Nanobody variants against the HigB toxin

The target, HigB toxin from a Pseudomonadota toxin-antitoxin system: MILNFKNKDLRDFFQTGKSSKIAPDLQKRIMGRLDVLDQINNLAELKSVPGFKFHSLNGFDPTRYTIHVNGPWCITFEFSEGDVAQVDLEQYH

The starting nanobody: EVQLVESGGGLVQPGGSLTLSCAASGSIYSIDAMAWYRQAPGKKRELVAEISDDGSTYYMDSVKGRFTISRDNAKNSVYLQMNSLRAEDTAVYYCAALIWVIGGRGGVHWGQGTLVTVSS

Predicted starting complex, target first:
């Protein structure tokens, strides 16, 4: 279950299905990815999701994880005991 | 609701070729990435190849140049052309897809698997 978001625009999008802040061509991909994050019970489930390129990010405490959206865009988050937290939408290089 | 069905597995000699197919059916709003995984006896399931909805592809290192993934969005299907097969390619191959269900949520769907055996 997703407990909270670091990114308020992403939270509002997840709750309402609408956003003026998220590019229209990313919205379907992002919503599908958030749906999966909300449904997982353990991180290992993310290793077998096509297109996610799931991995951990170095240098964070607690550990942050990333899944790929499109191009440089990724969704990042923390995970503890079946719950996803501090969800953000970020660009990688 | 949603079902993935693989076909095309079988017994083939080293150096031979096979084409695996997987078709998704049911209450599908859209399909994001599709992929082939494989699992050999006593080993963990591993990603073989994947293809995004925009046609971008990924291959594990050991199959690059030998395997080609493709998709037909009109048929909700993904294919794996396997050439120059080796004994180490022997495994059950699984189709997987990230699917958004009509009136539902996004989720991962799996096929039941098709066996590929490479043996002389």
């Amino acid at each position: 279950m997703i407990l909270n978001f670091k990114n308020k625009d992403l939270r509002d999008f997840f709750q309402t299905g609408k956003s003026s802040k998220i590019a229209p061509d990313l919205q379907k991909r992002i919503m599908g990815r958030l749906d999966v994050l909300d449904q997982i019970n353990n991180l290992a489930e993310l290793k077998s999701v096509p297109g996610f390129k799931f991995h951990s990010l170095n240098g964070f405490d607690p550990t942050r994880y990333t899944i790929h959206v499109n191009g440089p865009w990724c969704i990042t988050f923390e995970f503890s005991e079946g719950d996803v937290a501090q969800v953000d939408l970020e660009q990688y290089h | 609701e949603v079902q993935l069905v693989e076909s095309g597995g079988g017994l083939v000699q080293p150096g031979g070729s096979l084409t695996l197919s997987c078709a998704a059916s049911g209450s599908i709003y859209s399909i994001d990435a599709m992929a082939w995984y494989r699992q050999a006896p006593g080993k963990k399931r591993e990603l073989v190849a994947e293809i995004s909805d925009d046609g971008s592809t990924y291959y594990m290192d050991s199959v690059k140049g030998r395997f080609t993934i493709s998709r037909d969005n009109a048929k909700n299907s993904v294919y794996l052309q396997m050439n120059s097969l080796r004994a180490e390619d022997t495994a059950v191959y699984y189709c997987a897809a990230l699917i958004w269900v009509i009136g539902g949520r996004g989720g991962v769907h799996w096929g039941q698997g098709t066996l590929v055996t490479v043996s002389s």

The site on HigB has a helical part (Lys28, Arg29, Met31, Gly32, Arg33, Asp35, Val36, Asp38, Gln39) and a loop running from Ser48 to Lys53. The helical part is basic at one end and acidic at the other. Numbering is sequential along each chain, not by an antibody scheme. All structures and binding changes here are computed, and none has been checked by experiment.

Trial 1. Gly106 in CDR3 hydrogen-bonds through its backbone to target Asp35 and Gln39. What does Gly106Ala do?
Result: Predicted binding is much stronger, and this variant becomes the baseline, the design on which further edits are made. Ala106 keeps both bonds and packs on target Gly32, although nanobody Tyr37 loses its hydrogen bond to target Ser48. The added methyl probably fills space left open by the helix glycine.

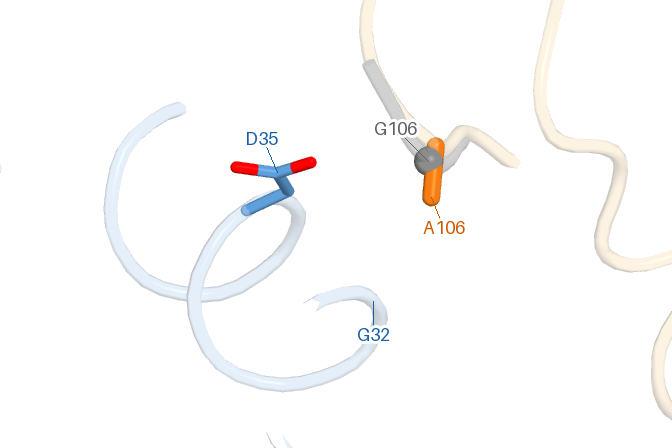
Gly106Ala beside target Gly32 and Asp35, with the old side chain gray, the new one orange and target residues blue. The close-ups each come from a single predicted structure, whose polar contacts are dashed; the discussion ignores those that don't recur across predictions.

Trial 2. Ala97 in CDR3 only grazes target Pro50. How does Ala97Arg fare?
Result: The edit is predicted to weaken binding greatly and is dropped. No reliable bound arrangement emerges, perhaps because a long, charged side chain cannot fit beside the target loop.

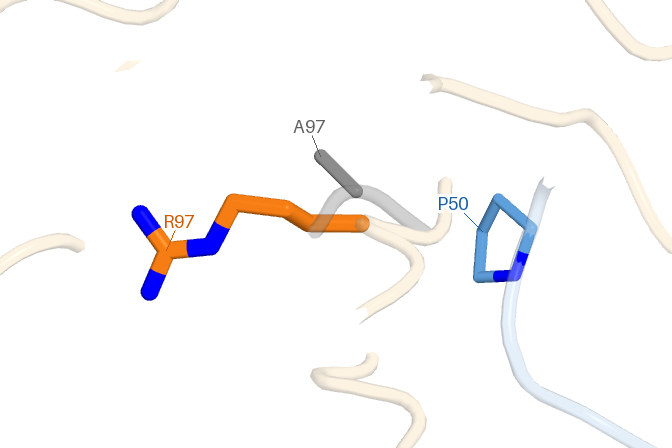
Ala97Arg, laid onto the earlier design's pose, near target Pro50.

Trial 3. Ala35 in CDR1 rests against target Pro50. What happens with Ala35Tyr?
Result: Predicted binding is much weaker, so alanine stays. The complex cannot be modelled with confidence. Aromatic rings often stack well on proline, but this spot probably lacks the room.

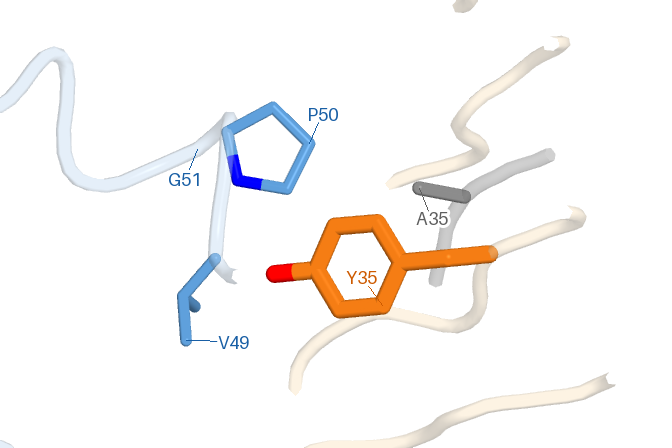
Ala35Tyr with target Val49, Pro50 and Gly51.

Trial 4. Ala33 in CDR1 also lies against target Pro50. What does Ala33Thr change?
Result: It is predicted to strengthen binding and joins the baseline. Thr33 touches both Pro50 and Gly51 of the target, suggesting that a modestly larger side chain covers the loop better. Nanobody Tyr37 regains its bond to the target Ser48 backbone, while nanobody Ser30 loses one to target Lys28.

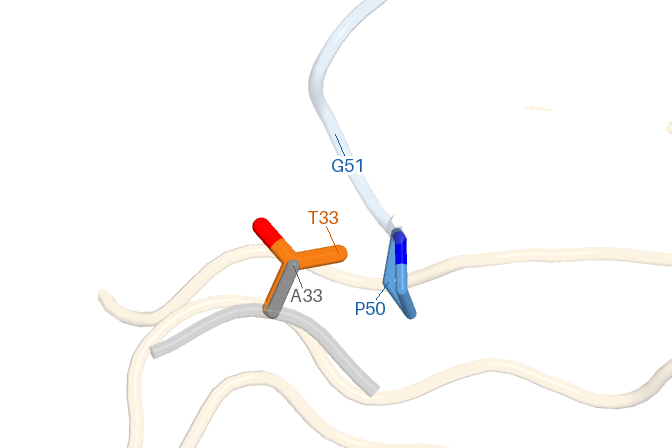
Ala33Thr with target Pro50 and Gly51.

Trial 5. Arg105 in CDR3 forms salt bridges with target Asp35 and Asp38 and packs against both and Gln39. What follows from Arg105Gly?
Result: The edit is predicted to be strongly deleterious and is discarded. Gly105 hardly reaches Asp35, and nanobody Ala106 loses its backbone bonds to the helix. New contacts from nanobody Ser30 and Trp100 to target Lys28 and Gly32, respectively, do not compensate. Arginine likely both matches the acidic patch and steadies CDR3.

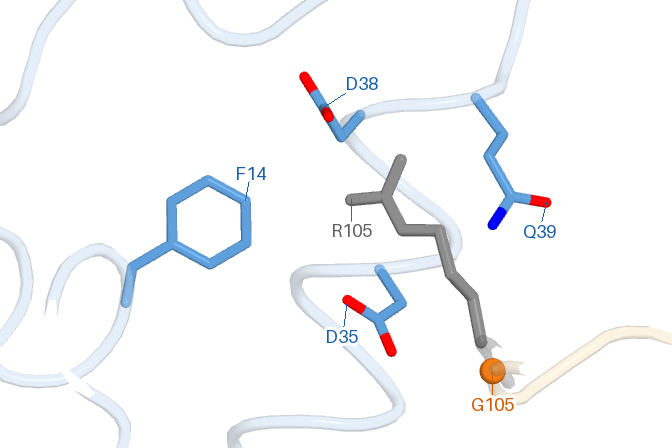
Arg105Gly with target Phe14, Asp35, Asp38 and Gln39.

Trial 6. Trp100 in CDR3 leans on target Lys28 and Met31. What is the effect of Trp100Lys?
Result: Predicted binding is about the same, and the baseline stands. Lys100 makes no lasting target contact, so the tryptophan's packing seems to contribute little.

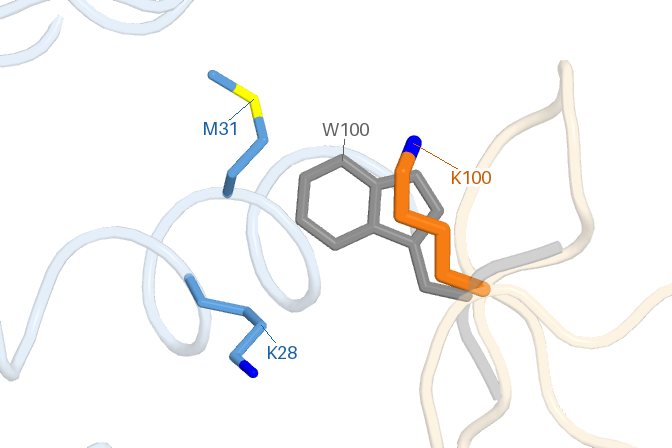
Trp100Lys with target Lys28 and Met31.

Trial 7. Glu50 in CDR2 hydrogen-bonds to the backbone of target Gly51. How does Glu50Arg compare?
Result: Predicted binding is far weaker, and glutamate is retained. No dependable pose is found. Arginine's side chain cannot accept a backbone hydrogen bond as a carboxylate can, and target Lys53 may repel it.

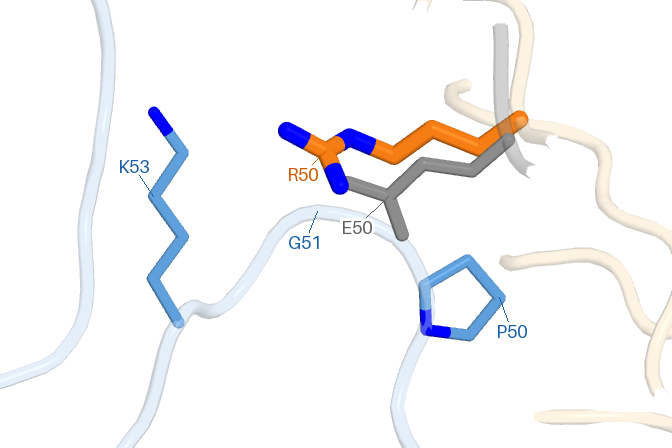
Glu50Arg with target Pro50, Gly51 and Lys53.

Trial 8. Nanobody Arg105 pairs with target Asp35 and Asp38. What about Arg105Asp?
Result: This is predicted to weaken binding sharply, so arginine remains. Asp105 still touches target Asp35, but the salt bridges are gone and the neighboring negative charges presumably repel.

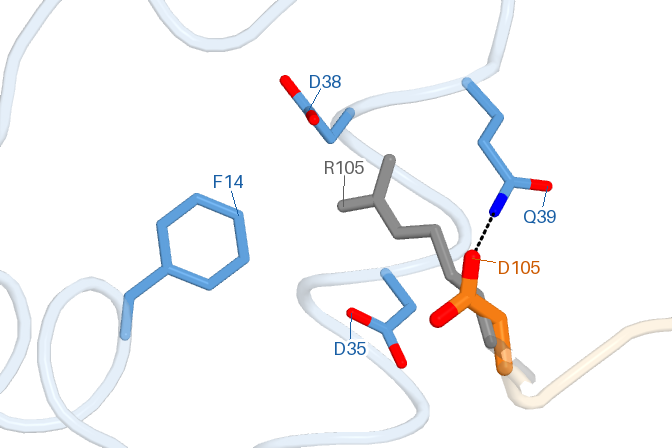
Arg105Asp with target Phe14, Asp35, Asp38 and Gln39.

Trial 9. In CDR1, Asp32 forms a salt bridge with target Arg33 and Ala35 touches target Pro50, while Ser52 in CDR2 brushes target Arg29. What does Asp32Ser + Ala35Ser + Ser52Gly do?
Result: The set is predicted to be highly deleterious and is not kept. The nanobody cannot be placed reliably. A lost salt bridge, a polar group against proline or a looser CDR2 could each contribute.

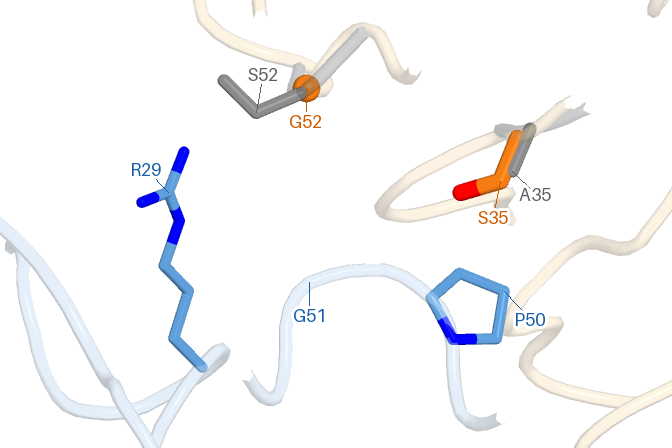
Ala35Ser and Ser52Gly with target Arg29, Pro50 and Gly51.

Trial 10. Ser30 in CDR1 sits against target Lys28. Does Ser30Asp alter anything?
Result: It is predicted to be neutral, and serine stays. Asp30 forms a salt bridge with Lys28, and nanobody Trp100 gains contact with target Gly32. The charge pair may only just repay the cost of displacing water.

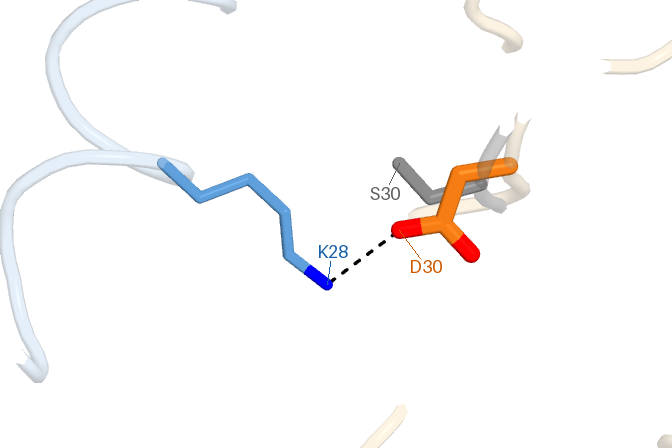
Ser30Asp with target Lys28.

Trial 11. Nanobody Trp100 touches target Lys28 and Met31, while Tyr29 in CDR1 and Val101 in CDR3 have no persistent target contact. How does Tyr29Phe + Trp100Lys + Val101Glu fare?
Result: Predicted binding is essentially unchanged, and the baseline holds. None of the new residues engages HigB steadily, and nanobody Arg105 stops packing on target Gln39. The edited positions appear peripheral.

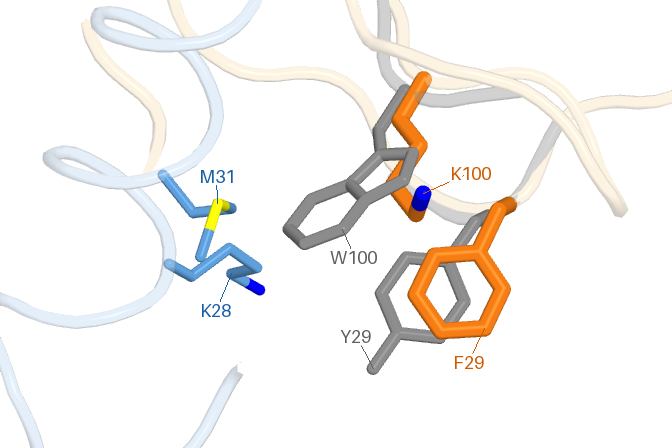
Trp100Lys and Tyr29Phe with target Lys28 and Met31.

Trial 12. Nanobody Ser30 touches target Lys28. In CDR3, Arg105 bridges to target Asp35 and Asp38, and Val108 covers target Val49 and Pro50. What comes of Ser30Trp + Arg105Ala + Val108Met?
Result: Predicted binding is much weaker, with no trustworthy pose, and the set is dropped. Losing arginine is a plausible cause given trials 5 and 8, but the two bulkier residues may also matter.

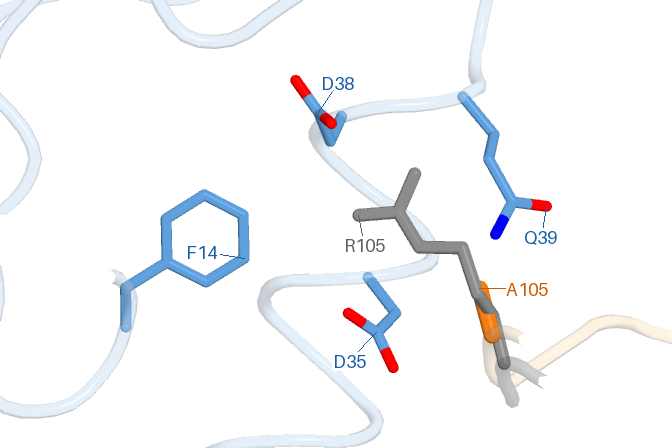
Arg105Ala with target Phe14, Asp35, Asp38 and Gln39.

Trial 13. In CDR2, Ser52 skims target Arg29 and Asp54 forms a salt bridge with it. Nanobody Ala106 meets target Gly32, Asp35 and Gln39. What does Ser52Asp + Asp54Gly + Ala106Val do?
Result: The combination is predicted to be beneficial and becomes the baseline. Asp52 takes over the Arg29 salt bridge from position 54. Val106 keeps the backbone bonds and packs on target Gly32, Asp35 and Val36. Nanobody Leu98 gains contact with target Val49, while nanobody Arg105 loses packing on target Asp38 but keeps the salt bridge. Fuller coverage of the helix may help, though no single edit can be credited.

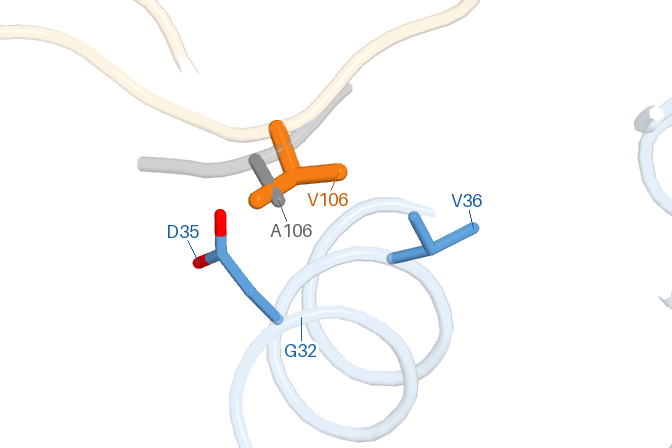
Ala106Val with target Gly32, Asp35 and Val36.

Trial 14. Nanobody Ser30 now makes only glancing contact with target Lys28. What happens with Ser30Asn?
Result: The edit is predicted to be neutral and is not adopted. Asn30 packs against Lys28, again suggesting that contact with this lysine is worth little.

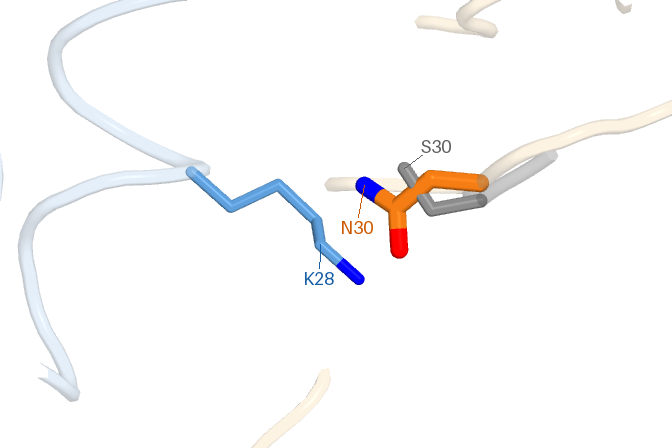
Ser30Asn with target Lys28.

Trial 15. Leu98 in CDR3 nestles against target Val49 and Phe52. What is the effect of Leu98Val?
Result: Predicted binding is much weaker, so leucine stays. Val98 touches target Pro50 instead, and nanobody Ser30 gains a hydrogen bond to target Lys28. Valine is also hydrophobic, but probably too short to reach the patch that leucine covers.

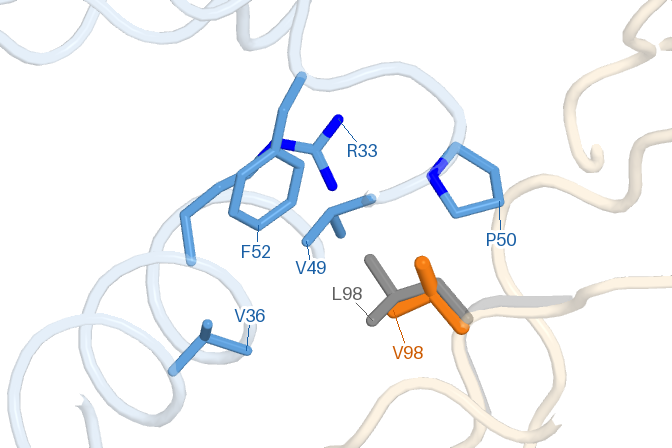
Leu98Val with target Arg33, Val36, Val49, Pro50 and Phe52.

Trial 16. Nanobody Thr33 touches target Pro50 and Gly51, nanobody Asp52 pairs with target Arg29, and nanobody Val106 lies on target Gly32, Asp35 and Val36. How does Thr33His + Asp52Gln + Val106Lys compare?
Result: The set is predicted to weaken binding greatly and is rejected. No convincing complex is modelled, so the cause is uncertain. Crowding at positions 33 and 106 and the lost charge at 52 are all candidates.

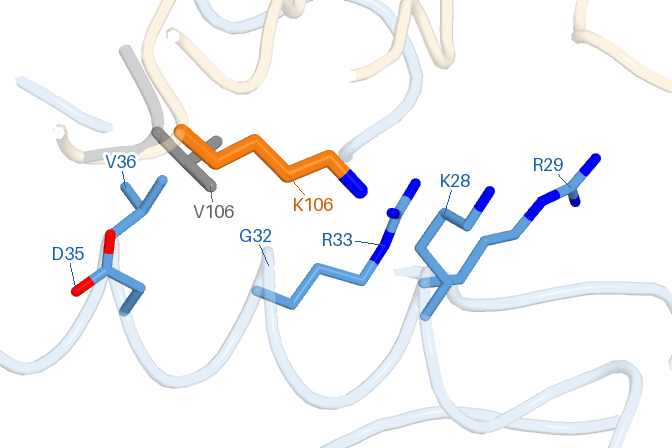
Val106Lys, laid onto the earlier design's pose, with target Lys28, Arg29, Gly32, Arg33, Asp35 and Val36.

Trial 17. Gly54 in CDR2 scarcely contacts target Arg29. What does Gly54Trp change?
Result: Predicted binding stays about level, and glycine is kept. Trp54 reaches target Asp25 and Asn70, polar residues outside the main site that probably offer its ring little hydrophobic burial.

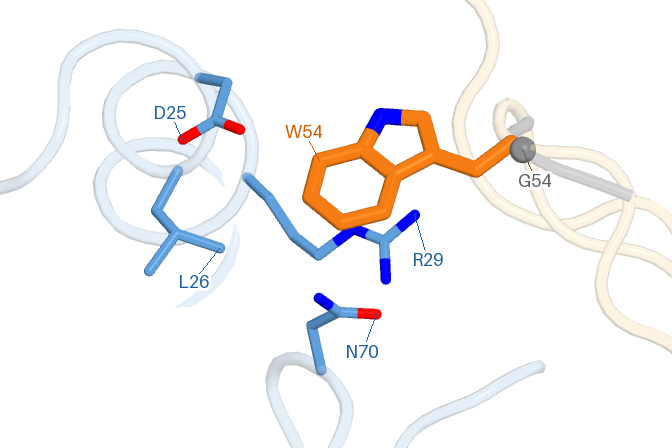
Gly54Trp with target Asp25, Leu26, Arg29 and Asn70.

The best design overall comes from trial 13 and carries Ala33Thr + Ser52Asp + Asp54Gly + Gly106Val relative to the start. Its predicted binding is much stronger than the starting nanobody's, and its interface is modelled with confidence.

Its sequence: EVQLVESGGGLVQPGGSLTLSCAASGSIYSIDTMAWYRQAPGKKRELVAEIDDGGSTYYMDSVKGRFTISRDNAKNSVYLQMNSLRAEDTAVYYCAALIWVIGGRVGVHWGQGTLVTVSS

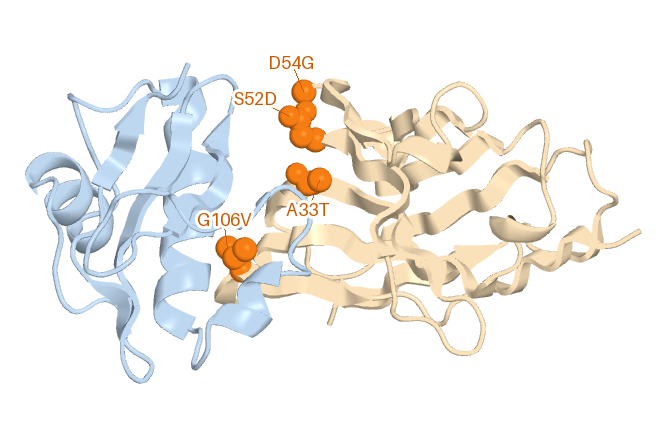
The final complex, with HigB pale blue, the nanobody pale orange and side chains that differ from the start as orange spheres.

What does HigB want from a binder? Along the helix, the predictions favor matched charges: binder Arg105 facing target Asp35 and Asp38, with binder aspartates at 32 facing target Arg33 and at 52 and 53 facing target Arg29. Of these, only the arginine is tested alone. They also favor a compact nonpolar residue at binder position 106, alanine or, in the best design, valine, with its backbone bonded to target Asp35 and Gln39.

At the target loop, the predictions favor a close fit: binder Leu98 reaching target Val49 and Phe52, binder Thr33, Ala35 and Val108 around target Pro50, and binder Glu50 and Tyr37 bonding to the loop backbone. Binder positions 29, 30, 54, 100 and 101 tolerate the changes tried. The predictions argue against bulky residues at 35 or 97, a shorter one at 98, reversing the charge at 50, and removing or reversing it at 105.